The surface covered here is a patch of helix, mostly leucine and alanine with a glutamate toward one end and a glutamine toward the other, lying beside β-strands that offer both greasy side chains and exposed backbone. It belongs to an antibiotic biosynthesis monooxygenase from Undibacterium, possibly one domain of a larger protein. The binder was a nanobody of 124 residues. Structures and outcomes alike were computed, not measured: each complex was modelled and its binding effect judged from the modelled interface, so whether any design really binds is unknown.

Target sequence: MFASGYYMTAELRIKDETRVDETLAALLKLASITRTEPGCRLFMLHQDVIDKQHLFLWEGWDNESALATHLAAPHTQTYFALDLTEVLLNVGTAALL
Starting nanobody: QVQLVESVGGLVQPGDSLRLSCAASGPTRSIRSTAWFRQVPGKEREFVSHINWEDNTNYADSVEGRFTISRDSAKRTVYLQMNTLAPEDTAAYYCAASVLSGVGPDTPVVYFSWGQGTLVTVSS

Predicted structure:
């Protein structure tokens, strides 16, 4: 059930095909911590069933401030520092209710 | 992915003007705001100016009244008009793009894409 809020849809590409399992583990760890953030409503990782390096990330936030807090969070910055994925698309959306 | 390319900077005299551009390519609909930062070697990156997709603007106190940020959506380009330049404006200038429209414009971590930087030197 989707409520009002600030939603993000991202497409990611795993940079190194030999590190797919490592990258998935790092992203799942990021997701598990991110879901504990007070302003996080949704943080789900999906993998393309054909191209295993292609990922989708579905995010829901209370507002832009919640997303900004997440971007600044240590767990998020630690993941970014690993440089494991590239962002192909990142679009902010609003729920149509 | 979004790519940002700054125009060539330059060497100018105190009191001169210079206009920088930041051209975006790729899936630019991801961009809700663009900012300029600057960095002097050995110092932290400093916020300069910010503009969002609704043309709301923000300026650092040190540049307000002298610098103007603007955008041309048709060209997918953001401009920084720098007037009354002084030696303290000497820095590498970076543009950066965010999915946020107005939250944390002076906070580098909220920007997902950065240009390579362009050097502006104001002689002393």
């Amino acid at each position: 059930m989707f409520a009002s809020g600030y939603y993000m849809t991202a497409e990611l590409r795993i940079k190194d095909e030999t590190r797919v399992d490592e990258t998935l583990a790092a992203l799942l760890k990021l997701a598990s911590i991110t879901r504990t953030e007070p302003g996080c409503r949704l943080f789900m990782l999906h993998q393309d069933v054909i191209d295993k390096q292609h990922l989708f990330l579905w995010e829901g936030w209370d507002n832009e401030s919640a997303l900004a807090t997440h971007l600044a969070a240590p767990h998020t910055q630690t993941y970014f520092a690993l440089d494991l994925t590239e962002v192909l698309l990142n679009v902010g959306t609003a729920a149509l209710l | 992915q979004v790519q940002l390319v700054e125009s060539v900077g330059g060497l100018v005299q105190p009191g001169d003007s210079l206009r920088l551009s930041c051209a975006a390519s790729g899936p630019t609909r991801s961009i809700r705001s663009t900012a300029w930062f600057r960095q002097v070697p050995g110092k932290e990156r400093e916020f300069v100016s910010h503009i969002n997709w609704e043309d709301n603007t923000n300026y650092a106190d040190s540049v307000e009244g002298r610098f103007t940020i603007s955008r041309d959506s048709a060209k997918r380009t953001v401009y920084l008009q720098m007037n009354t330049l002084a030696p303290e404006d000497t820095a590498a200038y970076y543009c950066a793009a965010s999915v946020l429209s107005g939250v944390g414009p002076d906070t580098p971590v909220v920007y997902f894409s950065w240009g390579q930087g362009t050097l502006v030197t104001v002689s002393s």

Numbering is sequential along each chain, not an antibody scheme. In the starting model, CDR3 did most of the work. Val99 sat by the target's Met8 and Asn90, Leu100 and Val103 lay along the helix near Glu64 and Ala68, Ser101 hydrogen-bonded to Glu64, and Val109 reached Ala72 and Gln77. In CDR1, Pro27 and Arg29 leaned on the target's Leu89, while the side chains of Ser30 and Arg32 hydrogen-bonded to the backbone of Asn90 and Gly92. Each candidate below was built on the incumbent, the best design so far.

The first candidate carried L100G in CDR3. Leu100 had been lying against the target's Glu64, Leu67 and Ala68. The predicted effect was strongly negative, and the starting design remained the incumbent. Gly100 could not be placed reliably against the target. Glycine has no side chain to fill a greasy site, which probably explains the loss.

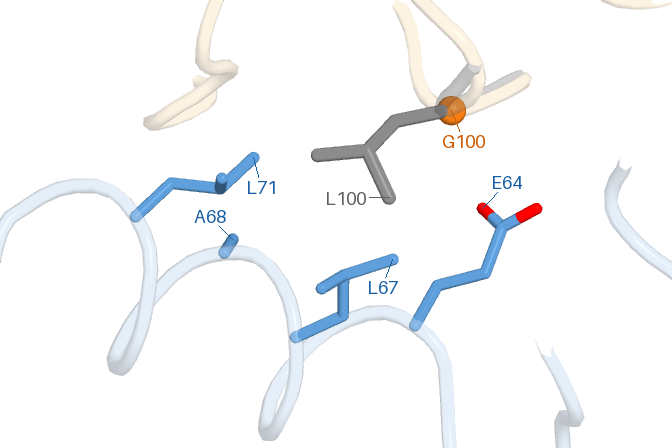
Close-up of L100G, with the variant laid onto the earlier design's pose: old side chain gray, new one orange, and target residues Glu64, Leu67, Ala68 and Leu71 blue. Each close-up shows one of several predicted models, with close polar atoms joined by dashes; the text follows the consensus of the predictions, so the two can differ.

Next came V99H, at the start of the same stretch of CDR3. Val99 made a backbone hydrogen bond to the target's Tyr6 and rested its side chain on Met8 and Asn90. Predicted binding was reduced, so the incumbent stayed. The model gave no trustworthy placement for His99. A likely reason is that histidine is larger and more polar than valine, a poor match for a site next to methionine.

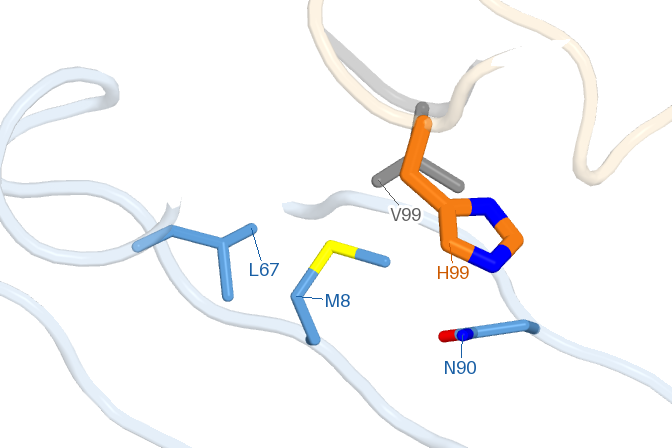
Close-up of V99H beside target residues Met8, Leu67 and Asn90.

V109L was tried at the far end of CDR3, where Val109 touched the target's Ala72 and Gln77. Here the predicted effect was positive, and the candidate became the new incumbent. Leu109 kept both neighbors, while Leu100 now also reached the target's Leu71 and Val110 reached Ala68. Leucine's extra length probably suits this partly greasy spot.

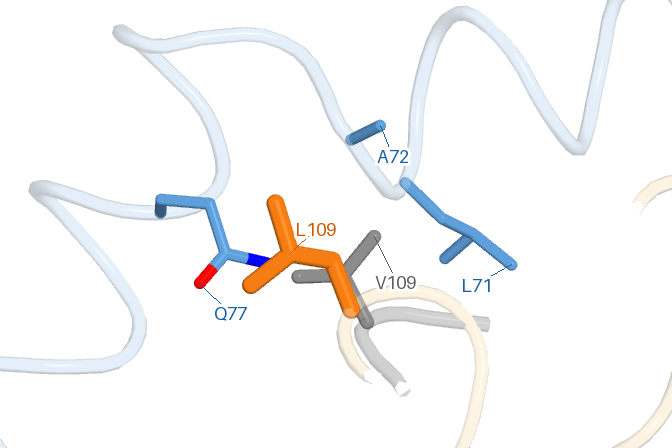
Close-up of V109L beside target residues Leu71, Ala72 and Gln77.

The next candidate returned to position 99 with V99T. Val99 still had its backbone hydrogen bond to the target's Tyr6 and its contacts with Met8 and Asn90. Predicted binding was reduced, and the substitution was dropped. Thr99 kept all of those contacts, though Leu100 lost its touch on the target's Leu71. Threonine is close to valine in size but more polar, so the site may simply favor a greasier side chain.

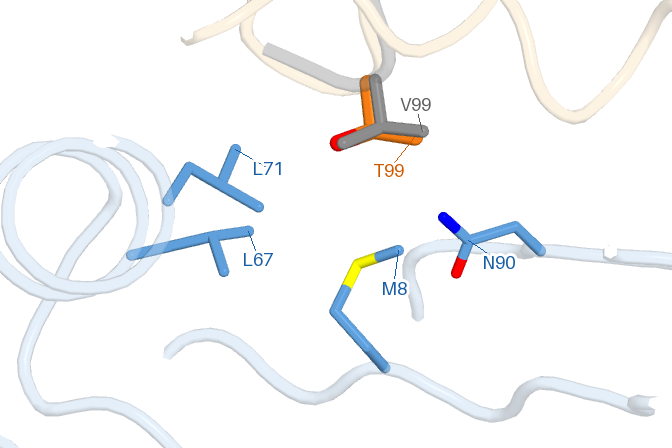
Close-up of V99T beside target residues Met8, Leu67, Leu71 and Asn90.

S101R + V103I changed two CDR3 residues together. Ser101 hydrogen-bonded to the target's Glu64 through both backbone and side chain, and Val103 lay against Glu64, Ser65 and Ala68. The predicted effect of the pair was negative, leaving the incumbent in place. Arg101 did form a salt bridge with Glu64, and Ile103 kept its predecessor's contacts, but Arg29 lost Leu89 and Val110 lost Ala68 on the target. Those losses may have outweighed the new charge pairing; the pair doesn't show which substitution was responsible.

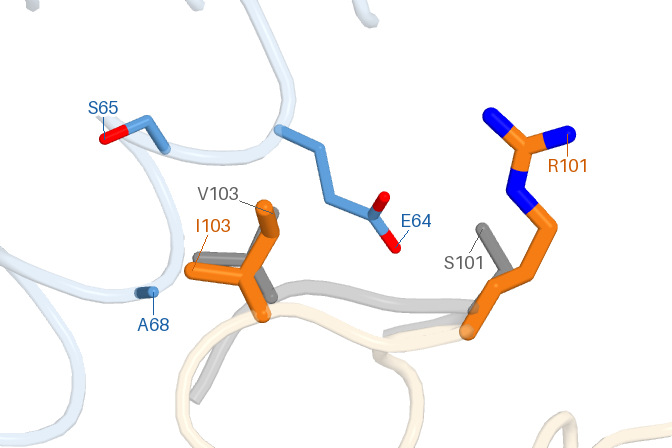
Close-up of S101R and V103I beside target residues Glu64, Ser65 and Ala68.

S30R + R32Y moved the focus to CDR1. In the incumbent, Ser30 touched the target's Asn90 and its side chain hydrogen-bonded to that residue's backbone, whereas Arg32 only grazed Tyr6. Predicted binding was improved, and both substitutions were carried forward. Arg30 now reached Val87 and Asn90, hydrogen-bonding to Asn90 through both its backbone and its side chain. Tyr32's side chain hydrogen-bonded to the backbone of Gly92, while Arg29 let go of Leu89. The added polar contacts plausibly helped, but the credit can't be divided from this candidate alone.

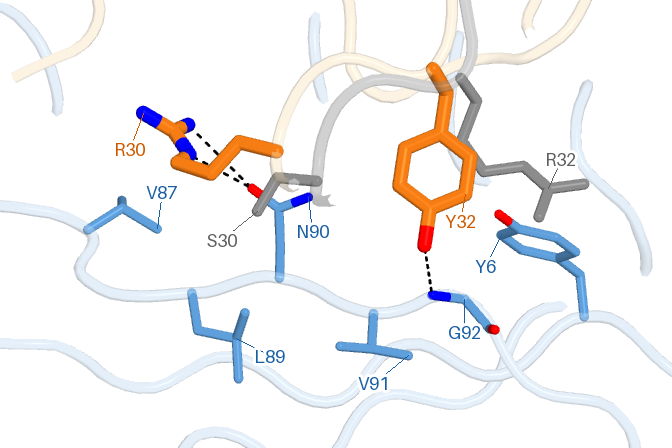
Close-up of S30R and R32Y beside target residues Tyr6, Val87, Leu89, Asn90, Val91 and Gly92.

V103A trimmed a CDR3 side chain that lay against the target's Glu64, Ser65 and Ala68. The predicted effect was positive, giving a new incumbent. Ala103 kept only the contact with Glu64, so the contact list doesn't explain the gain. Perhaps a smaller side chain eased the fit of the loop.

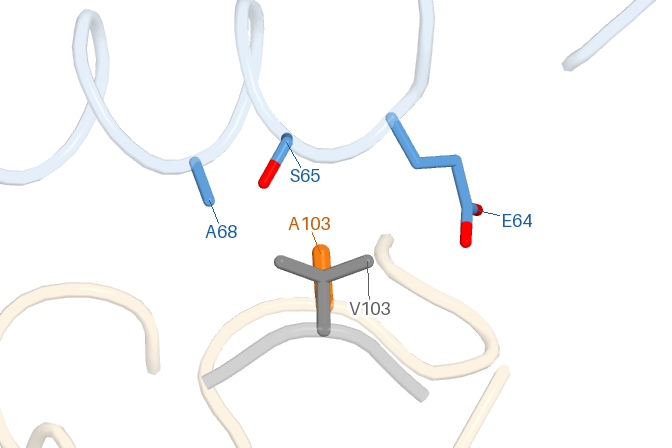
Close-up of V103A beside target residues Glu64, Ser65 and Ala68.

With V110P, the substitution fell on a CDR3 valine that touched the target's Ala68 and Leu71. Predicted binding was greatly reduced, and the incumbent was kept. Pro110 had no dependable position in the model. Proline's rigid ring restricts the backbone, which probably disturbed the loop.

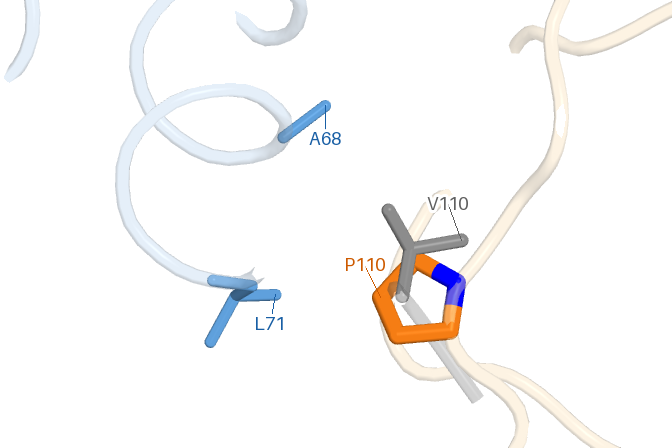
Close-up of V110P beside target residues Ala68 and Leu71.

R30N tested one of the CDR1 positions by itself. Arg30 touched the target's Val87 and Asn90 and hydrogen-bonded to Asn90 through backbone and side chain. The predicted effect was negative, so arginine stayed. Asn30's side chain hydrogen-bonded to the backbone of Asn90 and it touched Leu89, while Arg29 regained Leu89. Val87 was lost, however, perhaps because asparagine is shorter.

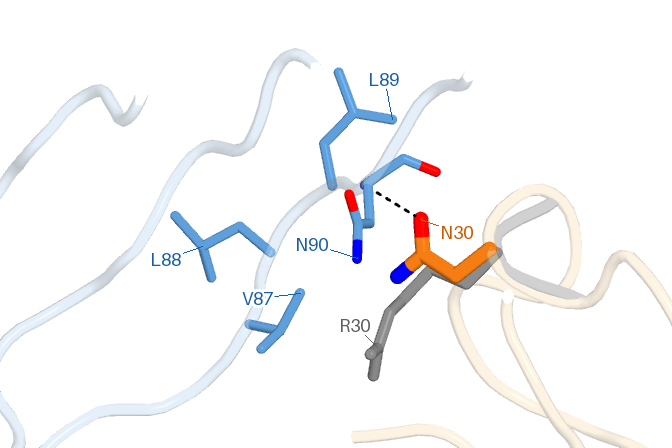
Close-up of R30N beside target residues Val87, Leu88, Leu89 and Asn90.

G102N + G104L replaced two CDR3 glycines. Gly102 made a backbone hydrogen bond to the target's Glu64, and Gly104 had no steady contact. Predicted binding was essentially unchanged, and the pair wasn't adopted. Asn102 kept the backbone bond, Leu104 found Ala68, and Ala103 gained a backbone hydrogen bond to Glu64, but Val110 lost Ala68. These gains and losses may roughly have cancelled.

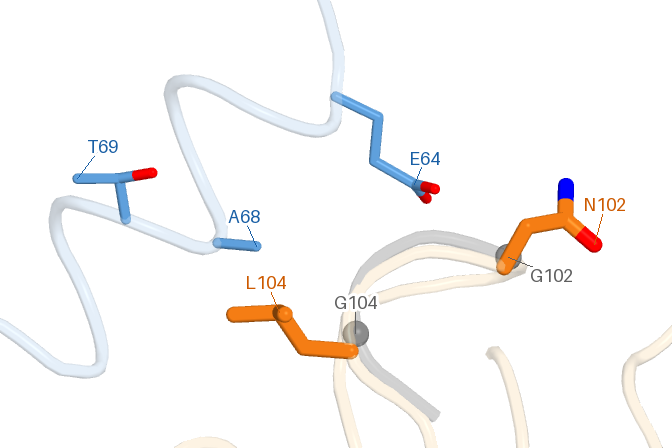
Close-up of G102N and G104L beside target residues Glu64, Ala68 and Thr69.

R30L put a greasy side chain where Arg30 had touched the target's Val87 and Asn90 and hydrogen-bonded to Asn90. The predicted effect was strongly negative; the incumbent held. Leu30 had no reliable placement. Leucine's side chain can't hydrogen-bond, a probable handicap next to asparagine.

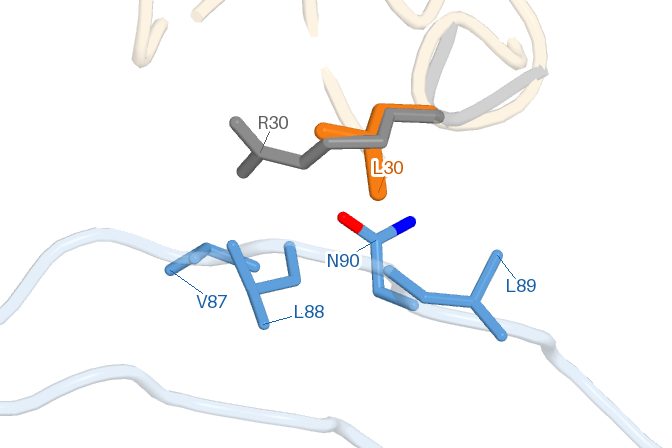
Close-up of R30L, with the variant laid onto the earlier design's pose, beside target residues Val87, Leu88, Leu89 and Asn90.

A103G took the CDR3 trimming one step further, removing the small side chain that rested on the target's Glu64. Predicted binding was reduced, and Ala103 was retained. Gly103 made only faint contact with Glu64 and Ala68. Losing the methyl group, along with glycine's greater flexibility, probably cost some of the fit.

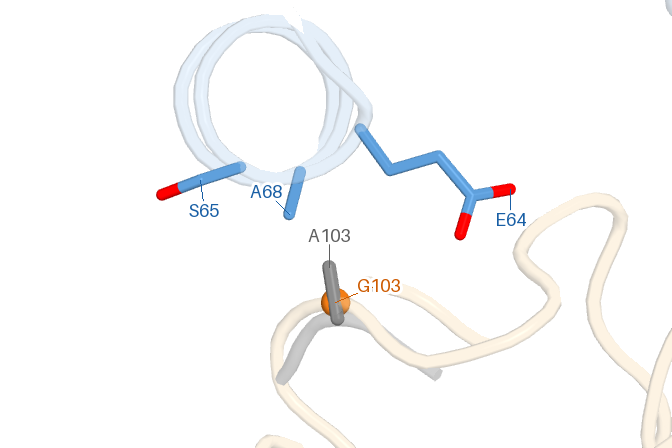
Close-up of A103G beside target residues Glu64, Ser65 and Ala68.

S101I came next. In the incumbent, Ser101 held the target's Glu64 through a backbone hydrogen bond. The predicted effect was strongly negative, and the serine stayed. Ile101 couldn't be positioned with any certainty. A bulky, greasy side chain is likely a poor neighbor for a charged glutamate.

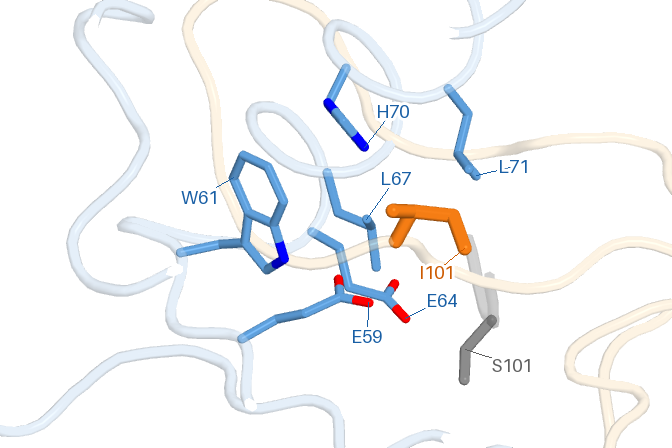
Close-up of S101I, with the variant laid onto the earlier design's pose, beside target residues Glu59, Trp61, Glu64, Leu67, His70 and Leu71.

L109P altered the CDR3 leucine that touched the target's Ala72 and Gln77 and made a backbone hydrogen bond to Gln77. Predicted binding fell sharply, so the incumbent was unchanged. Pro109 kept only Ala72. Arg30 picked up Leu89, but Ala103 lost Glu64. Proline's rigidity probably didn't suit the backbone here.

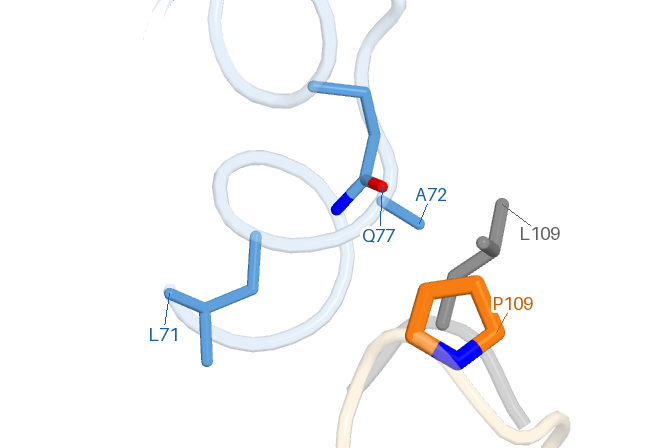
Close-up of L109P beside target residues Leu71, Ala72 and Gln77.

Y32R restored the original CDR1 arginine while leaving Arg30 in place. Tyr32's side chain had hydrogen-bonded to the backbone of the target's Gly92. The predicted effect was strongly negative, and tyrosine was kept. Arg32 made only fleeting contact with Asn90, Val91 and Gly92, and Arg30 lost its backbone bond to Asn90, although Ala103 gained one to Glu64. Repulsion between two nearby positive charges may have contributed.

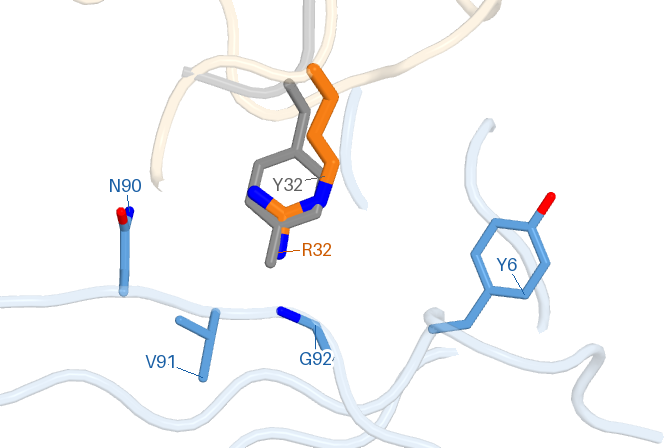
Close-up of Y32R beside target residues Tyr6, Asn90, Val91 and Gly92.

R30K kept the positive charge at position 30, where Arg30 touched the target's Val87 and Asn90 and hydrogen-bonded to Asn90. Predicted binding was greatly reduced, and arginine remained. Lys30 had no settled position. Charge alone was evidently not enough in the model; arginine's larger polar group, with more ways to hydrogen-bond, may be what matters.

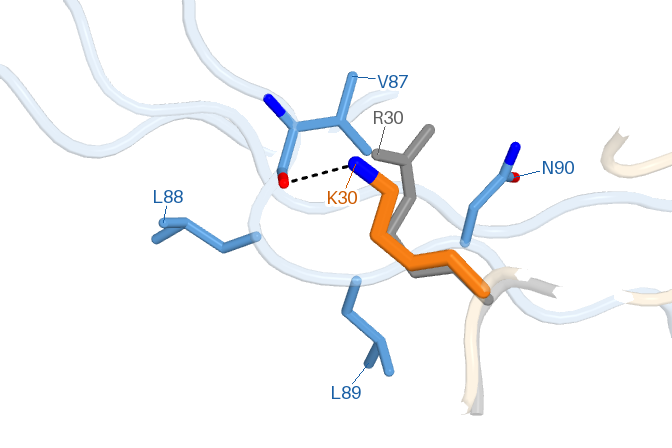
Close-up of R30K beside target residues Val87, Leu88, Leu89 and Asn90.

L109Y placed an aromatic ring where Leu109 touched the target's Ala72 and Gln77 and hydrogen-bonded to Gln77 through its backbone. The predicted effect was strongly negative, and the incumbent stood. Tyr109 still met both residues but without the backbone bond, while Val99 lost Met8 and Ala103 lost Glu64. The bulkier ring probably shifted the loop.

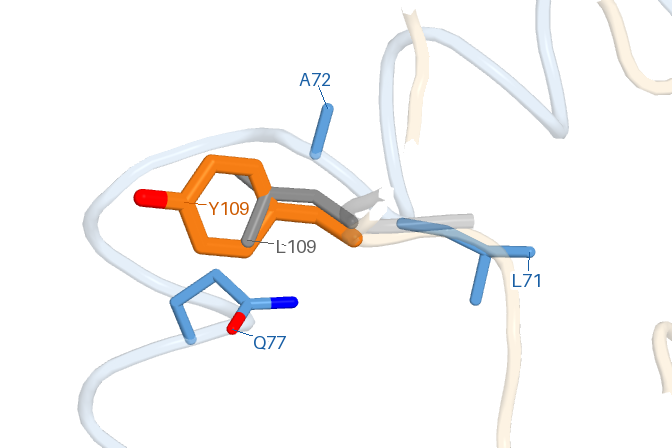
Close-up of L109Y beside target residues Leu71, Ala72 and Gln77.

The overall best was therefore the incumbent carrying S30R, R32Y, V103A and V109L. Its predicted binding was far better than the starting design's, with moderate confidence in the modelled interface.

Final nanobody: QVQLVESVGGLVQPGDSLRLSCAASGPTRRIYSTAWFRQVPGKEREFVSHINWEDNTNYADSVEGRFTISRDSAKRTVYLQMNTLAPEDTAAYYCAASVLSGAGPDTPLVYFSWGQGTLVTVSS

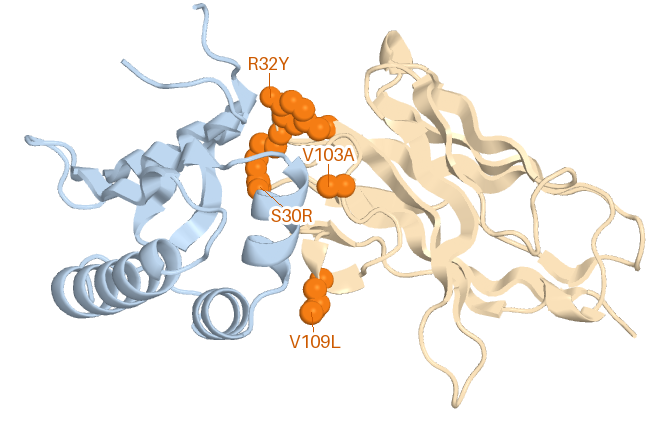
The whole final complex, with the target pale blue, the binder pale orange, and the side chains that differ from the start shown as orange spheres.

For this target, the predictions favored a CDR3 that laid modest greasy side chains along the helix. Leu100 covered Glu64, Leu67, Ala68 and Leu71, and removing its side chain was very costly. Val99, beside Met8 and Asn90, was preferred to histidine or threonine. At 109, leucine did better than valine, proline or tyrosine, so moderate length without a ring or a rigid backbone looked best. Val110, against Ala68 and Leu71, didn't tolerate proline.

Near the target's Glu64, small residues were favored. Ser101 was much better than isoleucine, while arginine there was tried only alongside V103I, so its own effect is unknown. Alanine at 103 beat both valine and glycine. Gly102 also held Glu64 through its backbone, and changing it together with Gly104 brought no clear gain.

In CDR1, the strand residues Val87 and Asn90 favored arginine at 30 over asparagine, leucine or lysine; its advantage over serine was seen only together with R32Y. Tyrosine at 32, bonding to the backbone of Gly92, was clearly preferred to arginine once Arg30 was present. The changes to avoid, as far as these models go, are proline in the later part of CDR3, a bulky greasy residue at 101, and the assumption that any positive charge can stand in for Arg30.